Interviewer: The target is a DUF7143 domain-containing protein from Puccinia graminis f. sp. tritici.

Target sequence: MPSQKLISLFLILTLQFSANIVRCQAPCYLSSSFPLPRDVIAPPEVTCDNTNIFANIPDVIFNGLRFSQINFQTSGVAQGLTPLGYAIATFSAGNQNPEFIQTAGKLYTAVNAALRSRGERDILKQLKVVDFFIASQNDAIKGPDGKSGQLRNLKKVRKNCSKANCTGLELKTIKLKIKELETV

Starting binder: MKDKDKDKDEDKDEKKAMIMLIFMELMKKARKAARKESKKNGDPHADIPLQQAVQKIMAEFMKLLR

The predicted pose of the binder on its target:
């Protein structure tokens, strides 16, 4: 009976097609213009709304926090801070609720991916410094267990400062913190 | 020589950065003490205004030290 073989083949093909469609659906904040680097994560749990933040990226939301509320451009640079100065003031561990810093990290990871998916490079250079600083503070919240991650992410902040308008003071502050972490 | 001027500027920035780190530690301790006092007085939400105040103070301090 050829109908059973055809039905089985059709069911296999439709299951594969459905699975591929689900796997190919991108988060709402991504563009199809550029592929993401392999090591860049696009968090699926981050949602979008109708307002744009920059570079035609919709505002993103996670755990009731909007990126527009913690946007380094509008809340930092527009207020006379550098991107890193804003990050230090806003996301330093011990000065903020740990859940806030964790949520901020998720939103910044999403916007990082959104910028890369659009081939945007100028905002990305500045955002990366904020993103890596937040990651270092999420590592610091873990206490001693997070020390190696904190060190790694602060070294990324140091490396990217030349492209992100860090001041000499900000860079020296990061260097001193790196030195402190290395001297145990 | 320009290297000498660069070294002097790095020393000035290092002193300011040490002051920044000390100030951050003091603000952290002050927040912790205020949170303990708020819990003792039965106001568990007093910590949120302090966190916002710390962010604002740190932002102004970062602008001052630029």
């Amino acid at each position: 009976m050829p109908s059973q073989k055809l039905i089985s083949l059709f069911l296999i093909l439709t299951l594969q097609f459905s699975a591929n469609i689900v796997r190919c659906q991108a988060p709402c904040y991504l563009s199809s213009s550029f592929p993401l680097p392999r090591d860049v994560i696009a968090p699926p749990e981050v949602t979008c709304d109708n307002t744009n933040i920059f570079a035609n990226i919709p505002d993103v939301i996670f755990n009731g926090l909007r990126f527009s509320q913690i946007n380094f451009q509008t809340s930092g640079v527009a207020q006379g801070l550098t991107p890193l100065g804003y990050a230090i003031a806003t996301f330093s561990a011990g000065n903020q609720n740990p859940e806030f810093i964790q949520t901020a990290g998720k939103l910044y990871t999403a916007v990082n991916a959104a910028l890369r998916s659009r081939g945007e490079r100028d905002i990305l250079k500045q955002l990366k410094v904020v993103d890596f600083f937040i990651a270092s503070q999420n590592d610091a919240i873990k206490g001693p267990d997070g020390k190696s991650g904190q060190l790694r992410n602060l070294k990324k902040v140091r490396k990217n400062c030349s492209k992100a308008n860090c001041t000499g003071l900000e860079l020296k502050t990061i260097k001193l913190k790196i030195k402190e972490l290395e001297t145990v | 020589m320009k290297d000498k001027d660069k070294d002097k500027d790095e020393d000035k920035d290092e002193k300011k950065a040490m002051i920044m780190l000390i100030f951050m530690e003091l603000m952290k301790k002050a927040r912790k003490a205020a949170r303990k006092e708020s819990k003792k007085n039965g106001d568990p939400h007093a910590d949120i205004p302090l966190q916002q105040a710390v962010q604002k103070i740190m932002a102004e301090f970062m602008k001052l030290l630029r």

All structures and outcomes here are computed predictions about the interface, not measurements.

The first round puts proline in place of the binder's Asp13 and glycine in place of its Met62. What happens?

Designer: The pair ranks lower, so the starting design remains the current lead. Neither version can be placed reliably on the target, leaving no contacts to compare. Proline and glycine both tend to destabilize helices, which may matter with position 13 in the first helix and 62 in the second.

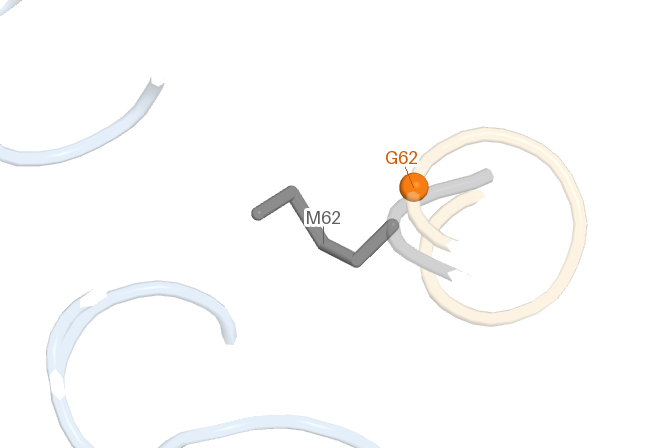
Glycine in place of Met62, with the old binder overlaid on the new pose; close-ups show old side chains in gray, new ones in orange and any nearby target residues in blue. Only one of the repeated predictions is pictured each time, with dashes for its possible hydrogen bonds; some don't hold up in repeat predictions, and the text doesn't count them.

Interviewer: What about glutamate in place of Gln55 and glutamine in place of Arg66?

Designer: The calculation disfavors them, and both are dropped. Position 55 is in the second helix and 66 is at the binder's tail. The binding mode is still uncertain, so contacts offer no explanation.

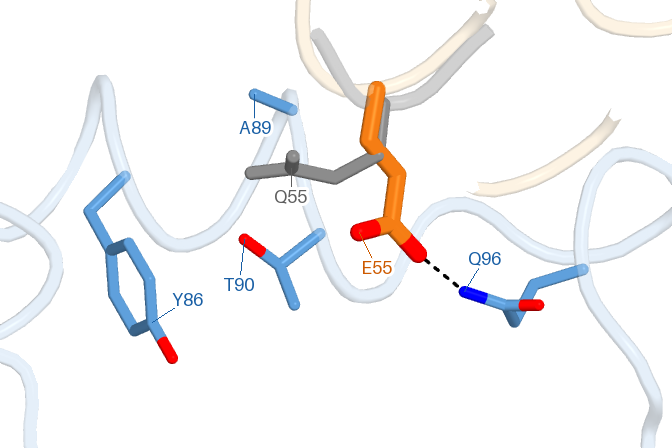
Glutamate in place of Gln55, near target Tyr86, Ala89, Thr90 and Gln96.

Interviewer: And asparagine in place of Arg66, alone?

Designer: That ranks far higher and becomes the current lead. The binder now has a well-defined placement, with Asn66 hydrogen bonding to target Thr167 and Glu170 and resting against the threonine. A short amide can both donate and accept hydrogen bonds, and it apparently fits here better than the long, flexible arginine.

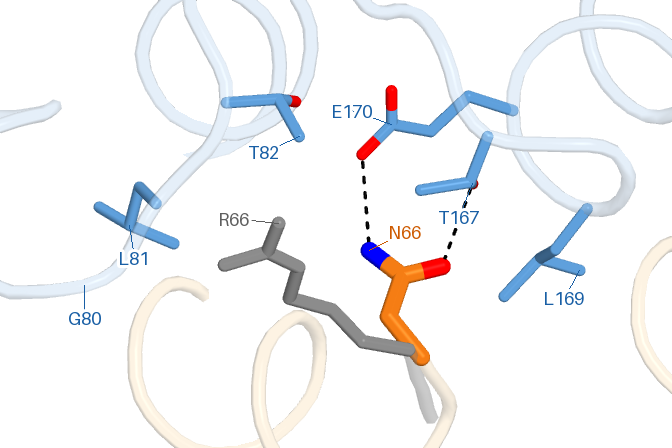
Asparagine in place of Arg66, near target Leu81, Thr167, Leu169 and Glu170.

Interviewer: Next come asparagine in place of Met24 and isoleucine in place of Met62.

Designer: This design is predicted to bind much more tightly, and both replacements carry forward. In the first helix, Met24 lay against target Ile88, whereas Asn24 hydrogen bonds to target Asn95. Ile62 keeps methionine's contacts with target Gly85 and Ile88, and trades the charged Glu170 for Leu81 and Ala89, a nonpolar setting that should suit a branched hydrocarbon. Binder Asp13 and Met20 also gain contact with target Leu169. The replacements arrive together, so neither can take the credit alone.

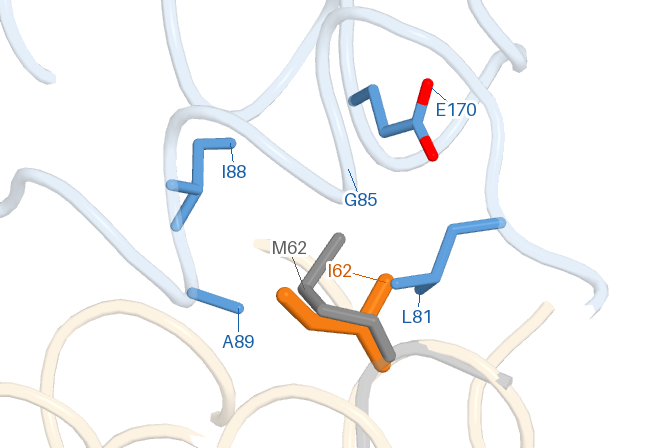
Isoleucine in place of Met62, with target Leu81, Gly85, Ile88, Ala89 and Glu170.

Interviewer: How does glutamine in place of Ile62 fare?

Designer: It is computed to be highly unfavorable, so Ile62 stays. The binder no longer has a dependable placement. The likely cause is a polar amide facing target Leu81, Gly85, Ile88 and Ala89, whose side chains offer it no hydrogen bonds.

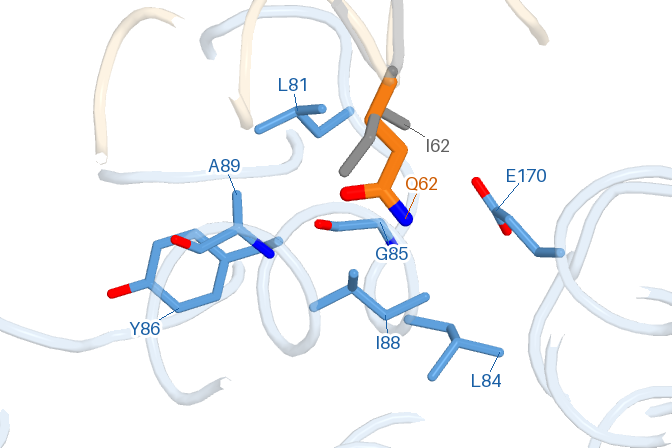
Glutamine in place of Ile62, overlaid on the earlier pose near target Leu81, Gly85, Ile88 and Ala89.

Interviewer: What does leucine in place of Gln55 do?

Designer: It is expected to reduce affinity sharply, and the current lead stands. Gln55 both touches and hydrogen bonds to target Thr90, while with leucine the whole arrangement becomes uncertain. Leucine's side chain cannot make that bond, which suggests this position needs a polar group.

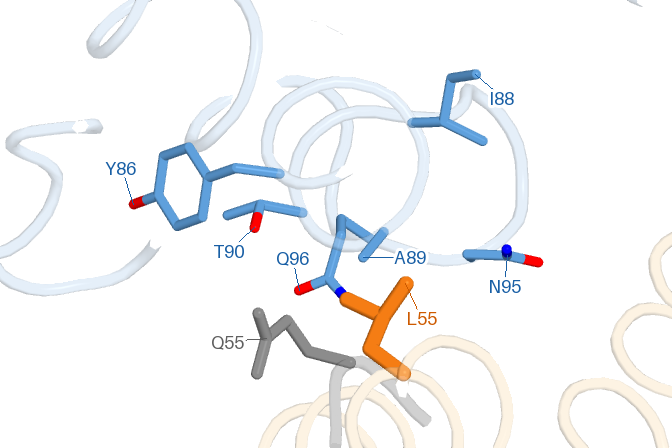
Leucine in place of Gln55, overlaid on the earlier pose near target Ala89, Thr90 and Gln96.

Interviewer: This round has glutamine in place of Met20, leucine in place of Arg31 and leucine in place of Val54.

Designer: Together they rank far lower, and none is kept. In the current lead, Met20 meets target Leu169, Val54 meets target Asn95, and Arg31 lies along target Asn95 and Gln96 while hydrogen bonding to the Gly94 backbone. Leucine cannot supply that bond, but with three changes and no trustworthy model of the complex, the cause stays open.

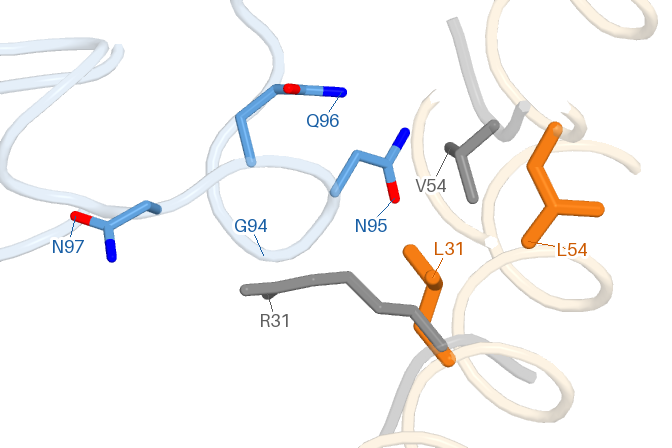
Leucines in place of Arg31 and Val54, overlaid on the earlier pose beside target Gly94 through Asn97.

Interviewer: And histidine in place of Gln51?

Designer: It is strongly disfavored by the calculation, so Gln51 remains. From the second helix, Gln51 nestles against target Gln96 and Asn97, with a backbone-mediated hydrogen bond to each. Histidine keeps all of that and adds a bond to Gln96, so the local contacts don't explain the result. Elsewhere, binder Met20 loses target Leu169 and binder Arg31 loses target Gln96, perhaps because the ring shifts how the binder sits.

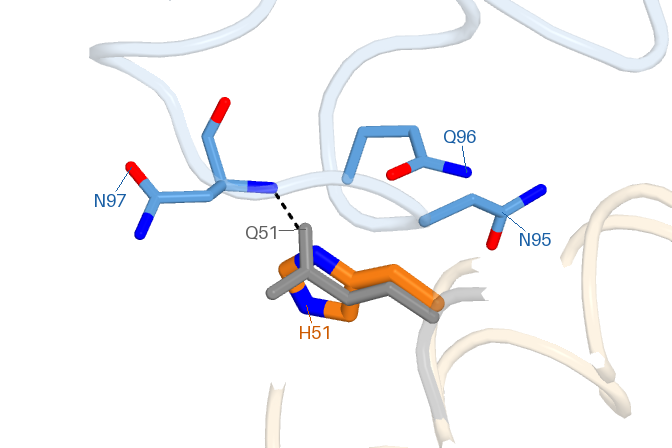
Histidine in place of Gln51, with target Asn95, Gln96 and Asn97.

Interviewer: What about alanine in place of Gln51?

Designer: That variant is predicted to bind more weakly and is set aside. Alanine only grazes target Asn95 and Gln96, and the hydrogen bonds to Gln96 and Asn97 are gone. A methyl group seems too short to engage this loop.

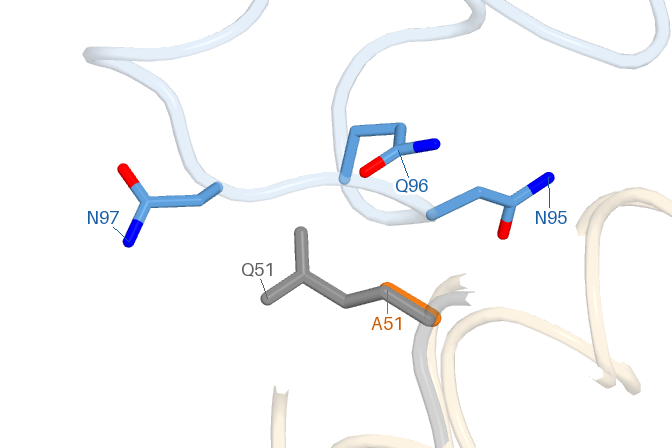
Alanine in place of Gln51, with target Asn95, Gln96 and Asn97.

Interviewer: Now aspartate in place of Gln55, with isoleucine in place of Asn66.

Designer: A large drop in affinity is expected, and the current lead is unchanged. No clear binding mode emerges. Isoleucine cannot reproduce Asn66's hydrogen bonds to target Thr167 and Glu170, and the shorter, charged aspartate may miss target Thr90. Either or both could be responsible.

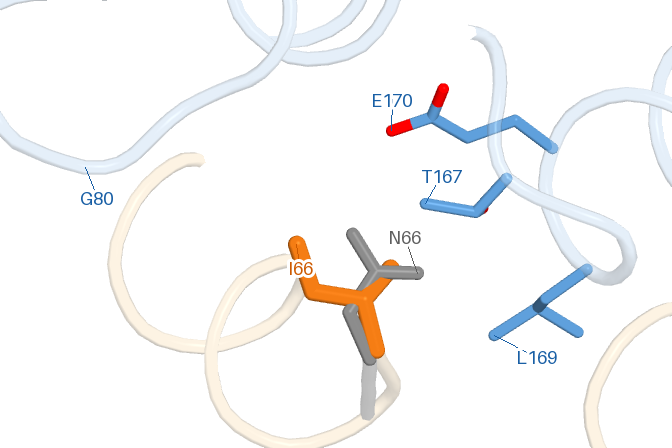
Isoleucine in place of Asn66, near target Gly80, Thr167, Leu169 and Glu170.

Interviewer: How about lysine in place of Arg31?

Designer: It ranks lower, so arginine stays at this first-helix position. Lysine still touches target Asn95 but loses the contact with Gln96 and the hydrogen bond to the Gly94 backbone. Since both are positive, arginine's reach and broad guanidinium group probably matter more than charge alone.

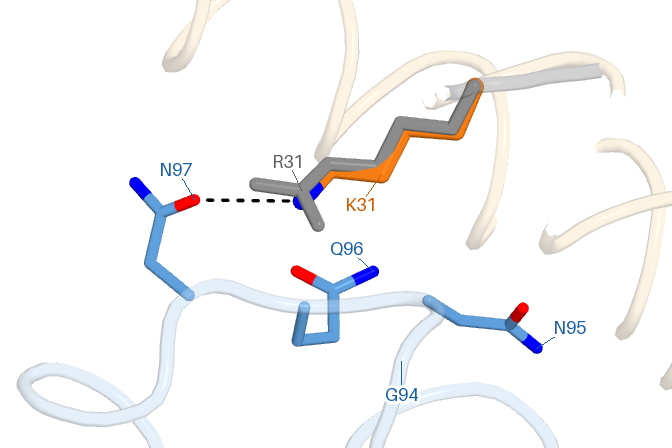
Lysine in place of Arg31, beside target Gly94 through Asn97.

Interviewer: Next are lysine in place of Met18, leucine in place of Met20 and arginine in place of Gln55.

Designer: The combination is expected to enhance affinity and becomes the current lead. Arg55 gives up the hydrogen bond to target Thr90 but still leans on it, and now reaches Gln96 and Phe100, hydrogen bonding to Gln96. Position 18 only brushes target Leu176 before and after, while position 20 exchanges its contact with target Leu169 for a faint one with Thr173. The long polar arginine is a plausible contributor, but its effect is not isolated.

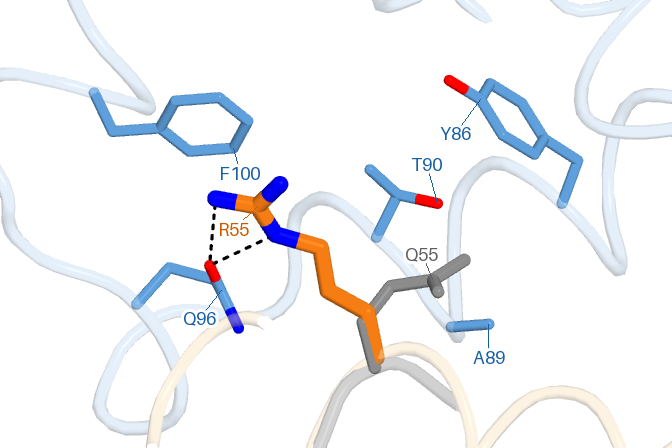
Arginine in place of Gln55, near target Thr90, Gln96 and Phe100.

Interviewer: What happens with glutamine in place of Pro44?

Designer: It ranks about level with the current lead, which is retained. This position is in the loop between the binder's helices, and neither residue makes lasting contact with the target.

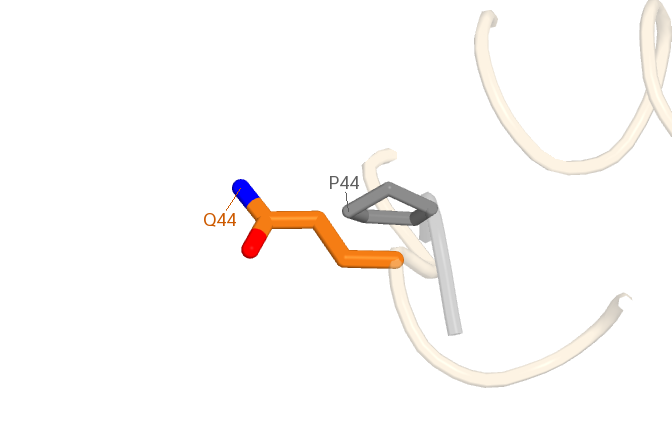
Glutamine in place of Pro44, with no target residue near enough to show.

Interviewer: And aspartate in place of Glu14, with isoleucine in place of Leu26?

Designer: Predicted binding is essentially unchanged, and neither is adopted. Both sit in the first helix, where position 26 stays clear of the target. Glu14 forms a salt bridge with target Lys172, whereas the shorter aspartate scarcely reaches Lys172 or Leu176. That bridge therefore appears to contribute little.

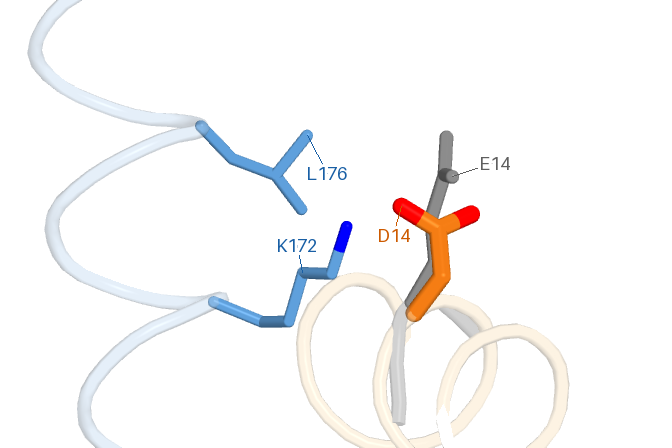
Aspartate in place of Glu14, with target Lys172 and Leu176.

Interviewer: What of tyrosine in place of Asp3 and isoleucine in place of Asp13?

Designer: The pair is computed to be roughly neutral, so both aspartates stay. Position 3, near the start of the first helix, has no consistent partner either way. Position 13 moves from target Gly168 and Leu169 to Lys172, and binder Leu20 settles against target Thr173. It looks like an even exchange.

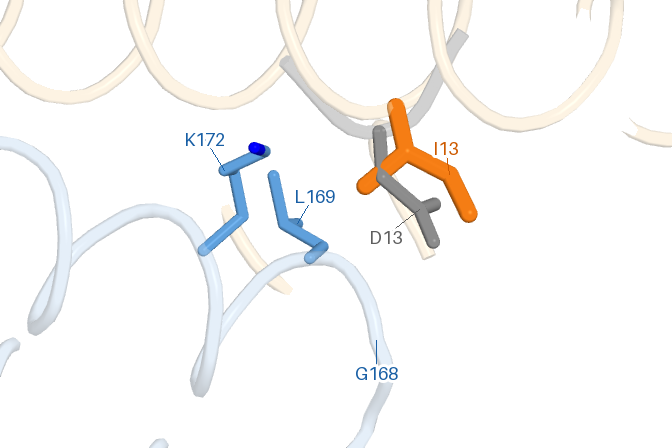
Isoleucine in place of Asp13, with target Gly168, Leu169 and Lys172.

Interviewer: Then glutamine in place of Leu21 and glutamate in place of Lys28?

Designer: These are disfavored by the calculation and discarded. Leu21, in the first helix, sits against target Thr173 and Leu176, while glutamine merely skims target Glu180. Glu28 keeps lysine's contact with target Gly94 and its backbone hydrogen bond to Asn95, and binder Arg31 gains a bond to the Asn95 backbone. Lost nonpolar packing at 21 is the likelier cause, though the charge reversal at 28 cannot be excluded.

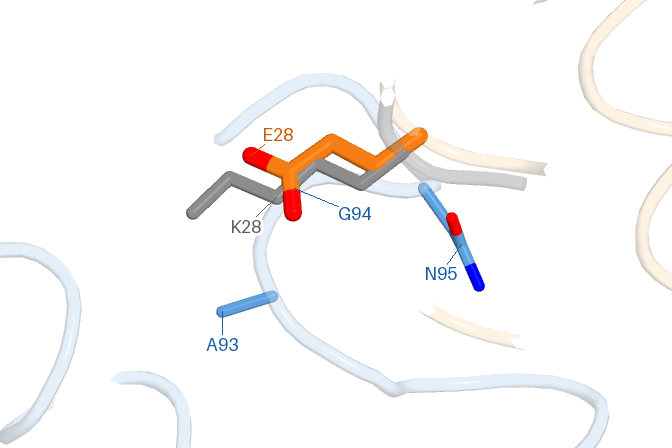
Glutamate in place of Lys28, beside target Ala93, Gly94 and Asn95.

Interviewer: How does aspartate in place of Glu25 compare?

Designer: It ranks about the same, and Glu25 stays. The replacement preserves the charge at a first-helix position where neither side chain steadily engages the target.

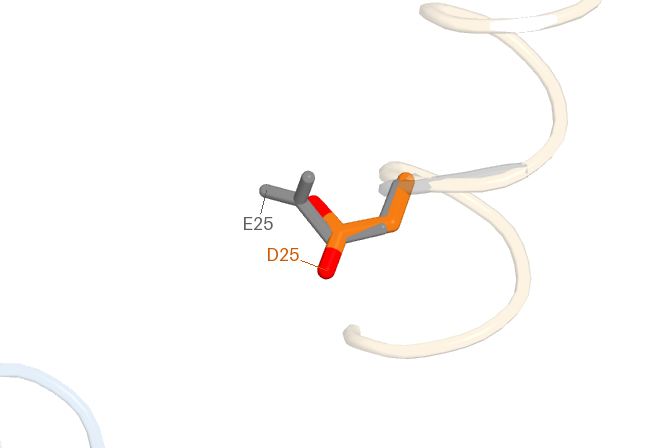
Aspartate in place of Glu25, with no target residue near enough to show.

Interviewer: Which design comes out best overall?

Designer: The one carrying Lys18, Leu20, Asn24, Arg55, Ile62 and Asn66. It ranks far above the start, and its interface is predicted with confidence.

Its sequence is: MKDKDKDKDEDKDEKKAKILLIFNELMKKARKAARKESKKNGDPHADIPLQQAVRKIMAEFIKLLN

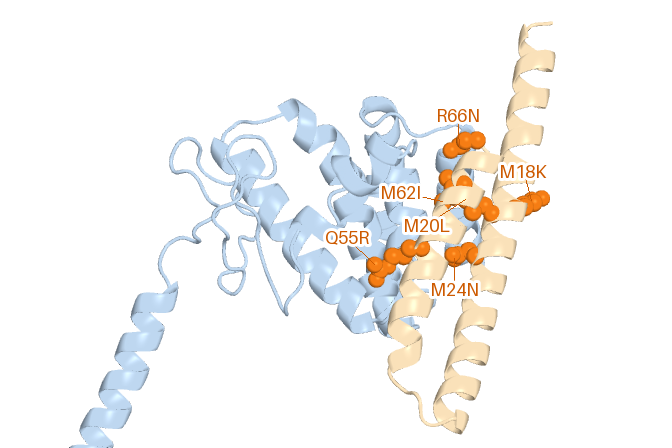
The final complex, with the target in pale blue, the binder in pale orange and side chains that differ from the start as orange spheres.

Interviewer: So what does this target want from a binder?

Designer: The predictions favor a nonpolar anchor supported by well-placed hydrogen bonds. Binder position 62 suits isoleucine, set against target Leu81, Gly85, Ile88 and Ala89. Position 66 suits asparagine, whose short amide meets target Thr167 and Glu170.

Along the target loop from Gly94 to Asn97, they favor polar side chains of the right shape, most clearly binder Arg31 and Gln51. Binder Asn24 and Arg55 also hydrogen bond to this loop, and Leu21 covers target Thr173 and Leu176, though the support for these comes from combined replacements. Binder positions 3, 13, 14, 25, 26 and 44 tolerate the replacements seen in the neutral rounds.

The predictions argue against glutamine at 62, leucine at 55, lysine at 31, and histidine or alanine at 51. Less directly, they warn against acidic residues at 55, a polar residue at 21, a nonpolar one at 66, and proline or glycine within the helices.